User: The target is a bacterial antibiotic biosynthesis monooxygenase: MVIQYVRYKIEKEDAEKFIAAHRKASEELDNSEVCLGHELTQCEEDPERFILRIEWSSVEDHMNGFRKSVQFRKVFEQIGFFLDAVEEMNHYHLTDIASRRAKGNDIPLSGV

The starting design is a 70-residue minibinder: SIAAITKEERDRVSPAIVRVLLRAIDAGIPLDDPSLEEALLRELRGESEVVREGGVELFRLMRREALQMP

Backbone model:
Amino acid sequence: MVIQYVRYKIEKEDAEKFIAAHRKASEELDNSEVCLGHELTQCEEDPERFILRIEWSSVEDHMNGFRKSVQFRKVFEQIGFFLDAVEEMNHYHLTDIASRRAKGNDIPLSGV
Amino acid sequence: SIAAITKEERDRVSPAIVRVLLRAIDAGIPLDDPSLEEALLRELRGESEVVREGGVELFRLMRREALQMP
Repeated sequence: MVIQYVRYKIEKEDAEKFIAAHRKASEELDNSEVCLGHELTQCEEDPERFILRIEWSSVEDHMNGFRKSVQFRKVFEQIGFFLDAVEEMNHYHLTDIASRRAKGNDIPLSGV
Repeated sequence: SIAAITKEERDRVSPAIVRVLLRAIDAGIPLDDPSLEEALLRELRGESEVVREGGVELFRLMRREALQMP
């Protein structure tokens, strides 16, 4: 599993169009078995900044599987216009430094 | 350069770039194929020289990101 982070700077007047385009691209990502998850987030400190986070089963599955699919063409059709707003786009692997609190087990958020 | 064109001019150029790249994808042409810059310049033949030069620079940026996308 690898995580792709795409960092965007989107002018305020384009934000609604950008989010709508990503909503349509999200439907195509959901149709791909090699996309394990995705989310679009907006920066609290600077609303013009967004991060798209995509989990791929591997770099190879992204580059050799998804890239050759009709889903990729449809994603590019929806969001390709915003490629000039990309500030960073890279793949990352998890280190062994990770933690997530289990939400459904009623575990208190306090560190005690 | 990209800095020499206005947002309005950039908003006209970006759709032309996407059309060139989409047509290349549909035709199975590599996105780094040198003929794609010529195709862009045909799309922009009604624009000023400043816009055409900035458009080629913007195309190279967007193409680089598109190549990393897949």

How does it sit?

Reply: Nothing here is measured; all structures and binding effects are predictions. Binder helix 1 lies along target F76 and F81, with salt bridges from K7 to target E11, E13 and D14, from R10 to target D84, and from D26 to target R73. Helix 3 covers target L83, D84 and V86. Beyond it, binder M69 nestles among target F72, V75, F76, I79 and L83. Each mutant is compared with the reference, the best design so far.

User: Could L22→G boost binding?

Reply: No, predicted binding stays level. The leucine's contacts with target F76 and E77 give way to a backbone hydrogen bond with target R73. Binder V18 and D26 add contacts, which may compensate.

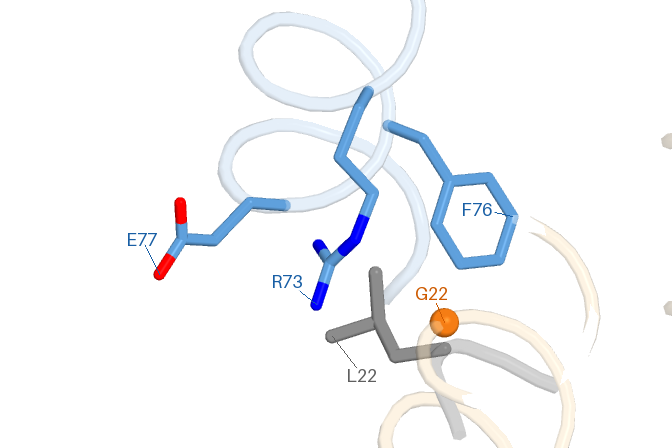
L22→G beside target R73, F76 and E77, with the old side chain gray, the new one orange and target residues blue. Dashes in these pictures mark polar contacts in a single prediction; only those that persist from model to model count as bonds in the text.

User: Judge K7→E: does binding drop?

Reply: No, it is predicted to hold steady. The lysine's salt bridges disappear, and glutamate sits near the like charge of target E13. These contacts do not explain the tolerance.

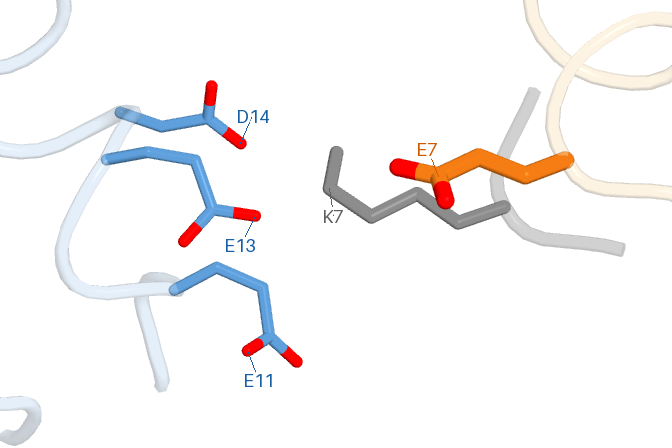
K7→E beside target E11, E13 and D14.

User: Claim: the mutant with K7→Y, L22→N and M62→Y beats the reference. Agree or disagree?

Reply: Disagree; its modelled binding is far worse. The original residues touch the target's acidic patch, F76 and E77, and L83 and D84, respectively. The mutant cannot be placed reliably, and no single mutation can be blamed.

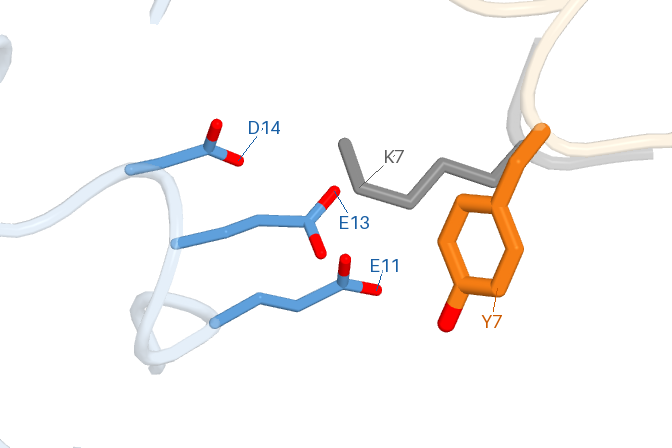
K7→Y, overlaid on the earlier design's pose, near target E11, E13 and D14.

User: What affinity change is expected from L58→G, M69→H and P70→L?

Reply: A predicted decrease. In the reference, L58 rests against target D84, M69 fills a hydrophobic cluster and P70 only grazes the target. A more polar histidine may suit that cluster poorly, but the pose is uncertain and the mutations come together.

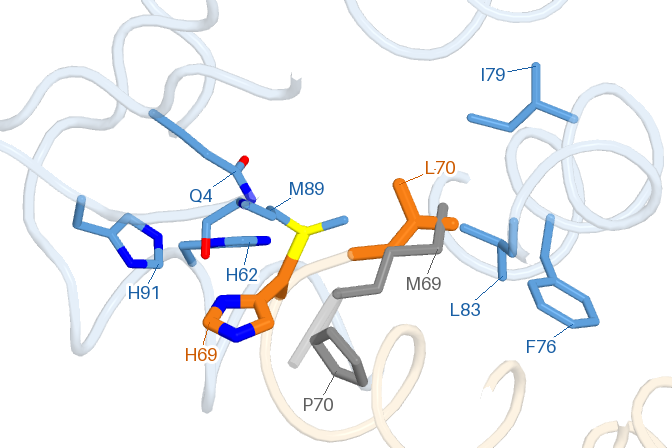
M69→H and P70→L among target residues including H62, F76, I79 and L83.

User: Is the D11→H mutant stronger or weaker than the reference?

Reply: Neither, it is computed to be on par. Aspartate only brushes target F81 and histidine finds no lasting contact, so little seems to be at stake.

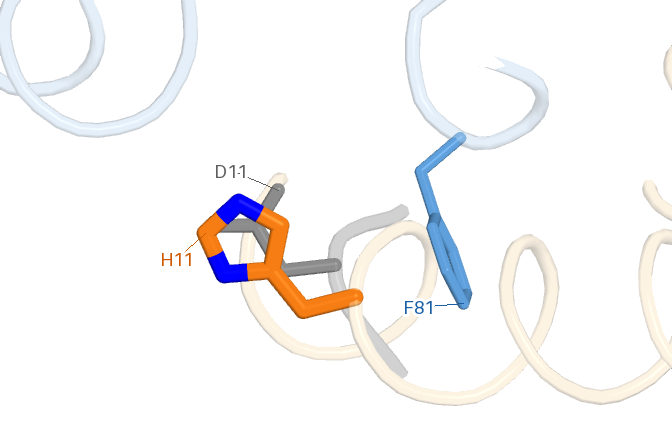
D11→H beside target F81.

User: Should M69→I be considered a downgrade?

Reply: No, the prediction is a lateral move. Isoleucine keeps target F72 but leaves the rest of the cluster, touches target M89, and shifts the backbone hydrogen bond from target H62 to R67. Another hydrophobic residue can apparently find its own fit.

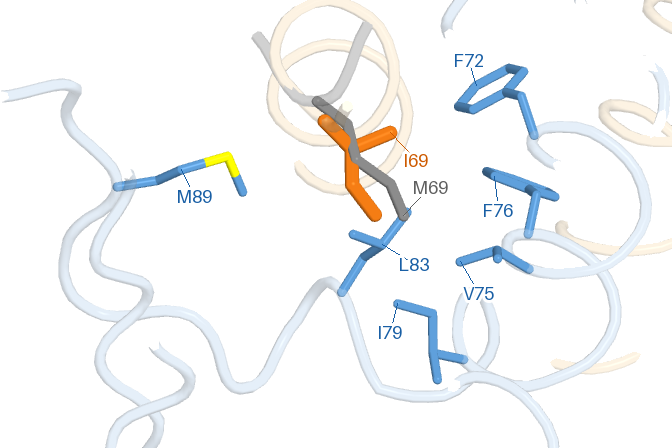
M69→I with target F72, V75, F76, I79, L83 and M89.

User: Could E65→I strengthen binding?

Reply: Yes, it is predicted to, and this mutant becomes the reference. Both residues lie against target L83 and V86, so removing a charge beside these nonpolar groups plausibly helps. Elsewhere, binder D11 meets target F81 and binder P70 gains a backbone hydrogen bond to target H62, though binder M69 loses some contacts.

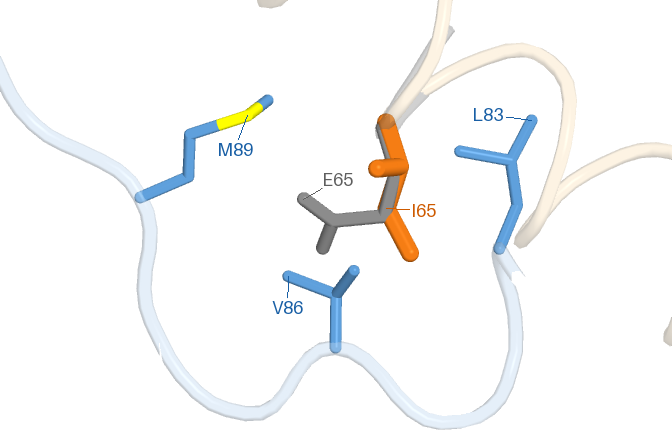
E65→I beside target L83, V86 and M89.

User: Does binding drop with S14→K?

Reply: No, predicted binding climbs sharply, and the mutation is carried forward. Serine simply touches target F81. Lysine keeps that contact, hydrogen-bonds to the F81 backbone and forms a salt bridge with target D84, while binder R10 loses its own. Length and positive charge probably let one side chain serve both the ring and the acid.

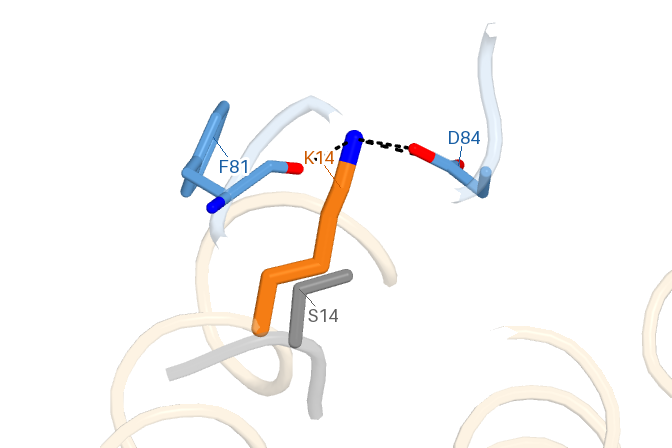
S14→K beside target F81 and D84.

User: Claim: K7→V improves on this reference. Agree?

Reply: Disagree; it is expected to bind worse. Lysine here bridges to target E13 and D14, whereas valine holds no stable contact. Lost attraction is at most a partial explanation, since glutamate is tolerated in the starting design.

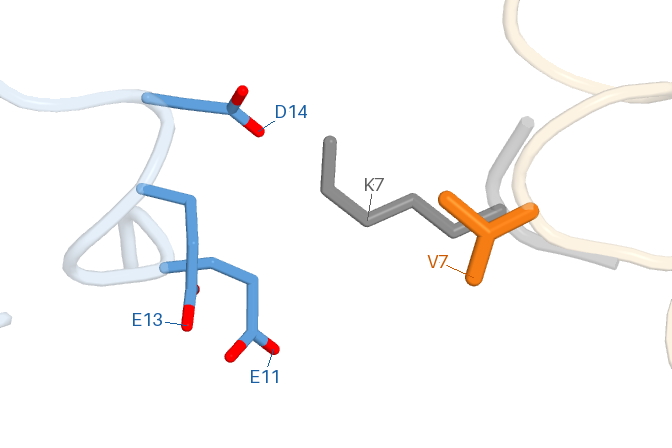
K7→V near target E11, E13 and D14.

User: What is the expected affinity change for K14→W?

Reply: A large predicted decrease. No dependable pose emerges. Tryptophan cannot reproduce lysine's salt bridge to target D84, and its bulk may fit poorly beside target F81.

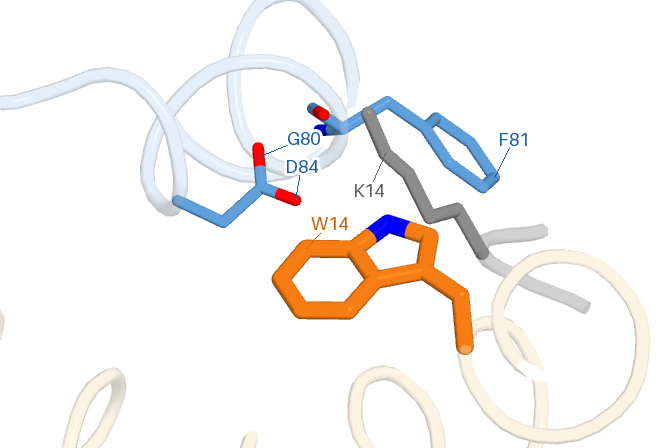
K14→W near target G80, F81 and D84.

User: Is the K7→L mutant stronger or weaker?

Reply: Weaker, by prediction. Like valine, leucine gives up the bridges to target E13 and D14 without finding a partner. Binder R10 regains its bridge to target D84, apparently without making up the difference.

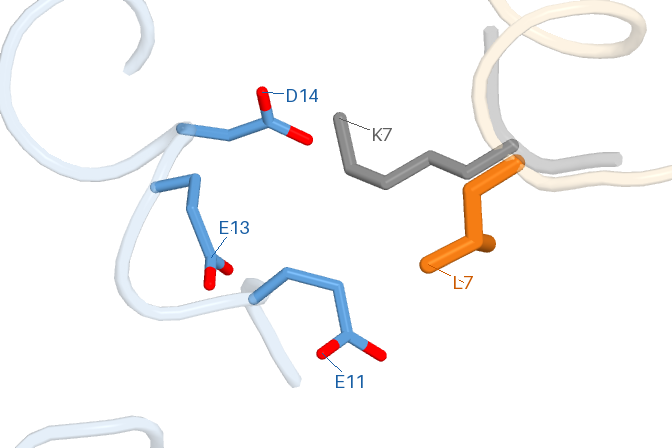
K7→L near target E11, E13 and D14.

User: Is combining I25→W, L31→E and M62→S a downgrade?

Reply: No, it is modelled as a sideways step, so the reference stays. Position 25 trades target F76 for K68, S69, F72 and R73. Position 31 goes from skimming target R67 to a salt bridge with it. Serine largely surrenders methionine's hold on target F81, L83 and D84. Gains and losses may cancel.

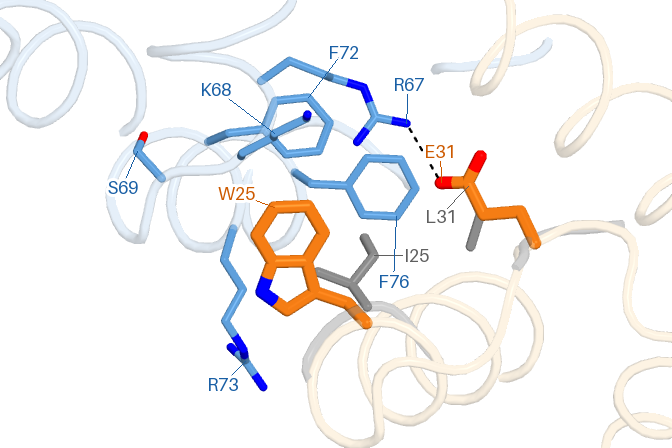
I25→W and L31→E with target R67, K68, S69, F72, R73 and F76.

User: Could V18→F boost binding?

Reply: No, computed binding falls steeply. Valine touches target G80, while phenylalanine also reaches F76, E77 and F81. Binder D11 and A66 lose contacts, so the ring may disturb how the helices sit. Touching more residues need not mean fitting better.

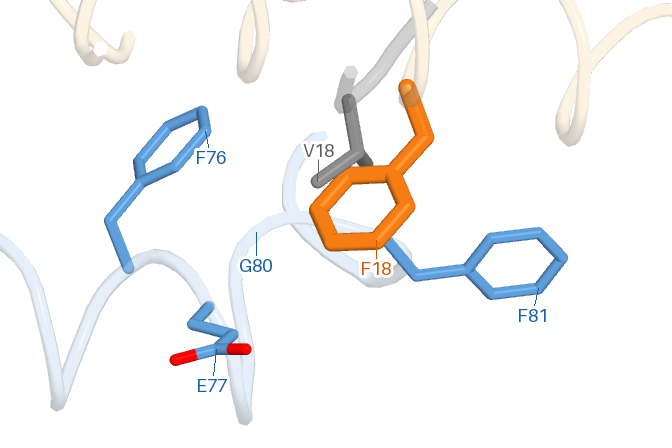
V18→F among target F76, E77, G80 and F81.

User: Judge D11→K, P15→N and I65→N together: does binding drop?

Reply: No, it is predicted to climb, and all three enter the reference. Positions 11 and 15 still touch target F81, with position 11 exchanging one like-charged target neighbor, D14, for another, K17. N65 keeps isoleucine's contacts with target L83 and V86, adds M89 and hydrogen-bonds to the L83 backbone. That bond may help, but no mutant isolates it.

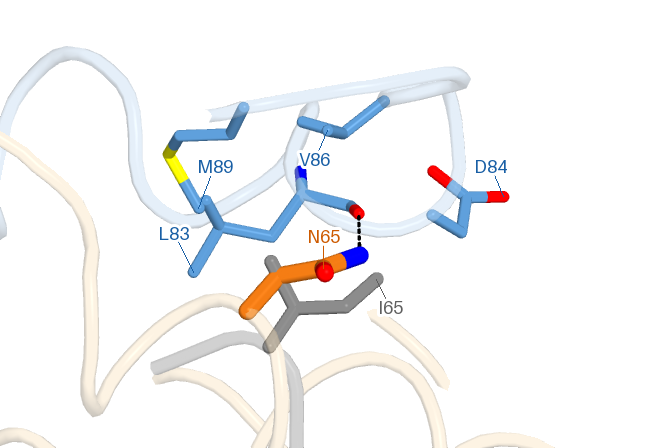
I65→N beside target L83, D84, V86 and M89.

User: Claim: K14→N, L22→I and M62→I make a better binder. Agree or disagree?

Reply: Disagree; predicted binding is far worse. N14 keeps the bond to the target F81 backbone but offers target D84 a hydrogen bond in place of a salt bridge. Position 22 loses target R73, and position 62 loses target F81. The missing charge may matter, though any of these mutations could contribute.

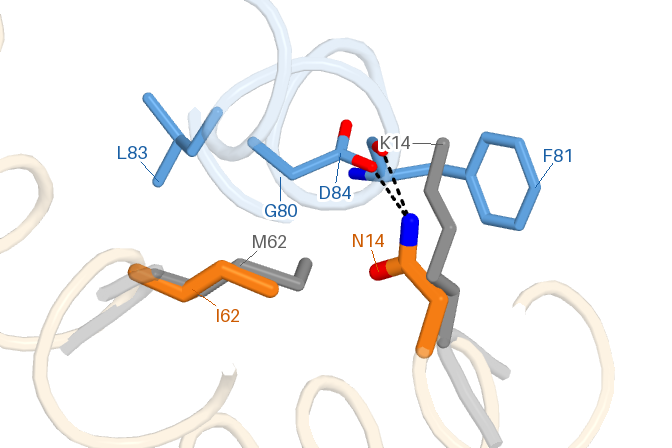
K14→N and M62→I with target G80, F81, L83 and D84.

User: What change is expected from Q68→M, M69→E and P70→L?

Reply: A decrease in modelled affinity. Position 68 keeps target M89 but loses its backbone hydrogen bond to target Q4. Position 69 leaves the hydrophobic cluster, and position 70 lets go of target Q4, V6, I54 and H62. Burying a glutamate is generally costly, which may be part of the cause.

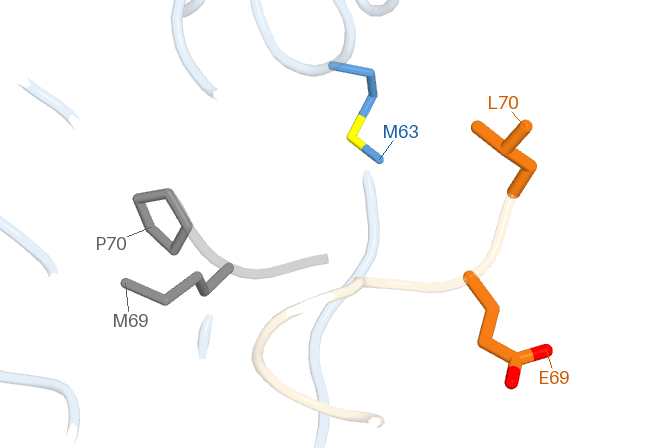
M69→E and P70→L near target M63, with the old binder overlaid on the new pose.

User: Is the mutant with L31→F, L67→M and Q68→Y stronger or weaker?

Reply: Neither, it is predicted to roughly match the reference, which stays. Position 31 moves from the edge of target R67 onto F72 and F76, and position 68 swaps target M89 for M63. Backbone hydrogen bonds from positions 67 and 68 to target R67 and Q4 persist, perhaps explaining the tolerance.

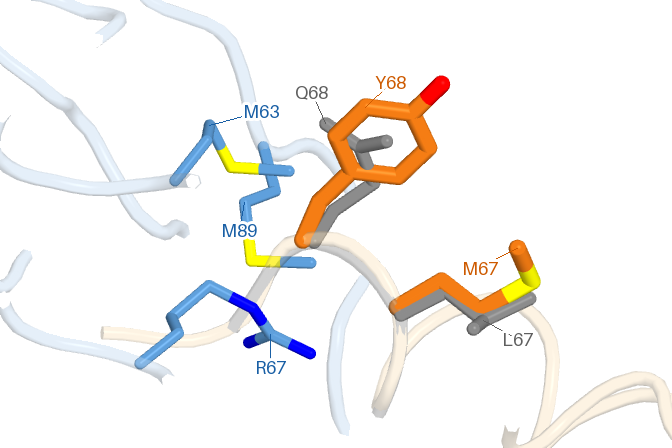
Q68→Y and L67→M with target M63, R67 and M89.

User: Which design is best overall?

Reply: The one carrying D11→K, S14→K, P15→N and E65→N, predicted to bind far better than the start, with a confidently modelled interface: SIAAITKEERKRVKNAIVRVLLRAIDAGIPLDDPSLEEALLRELRGESEVVREGGVELFRLMRRNALQMP

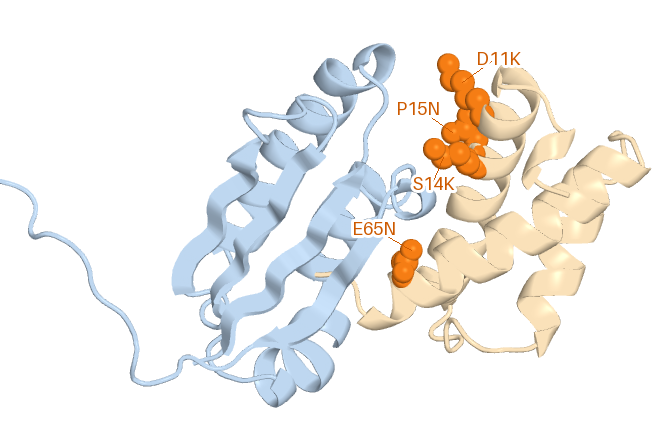
The final complex, with the target pale blue, the binder pale orange and side chains that differ from the start as orange spheres.

User: What does this target want from a binder?

Reply: Most clearly, the predictions favor lysine at binder position 14, engaging target F81 and D84. They favor compact valine at 18, with binder L21, L22 and I25 covering target F76 and binder M62 against target F81, L83 and D84. At 65, they prefer an uncharged side chain beside target L83 and V86: isoleucine, or asparagine in company with binder K11 and N15. Position 69 appears to suit a hydrophobic residue, either methionine or isoleucine.

The predictions argue against tryptophan at 14, phenylalanine at 18, and valine or leucine in place of binder K7. They also disfavor combinations that put a polar residue at 69 and leucine at 70, though those effects are not separated.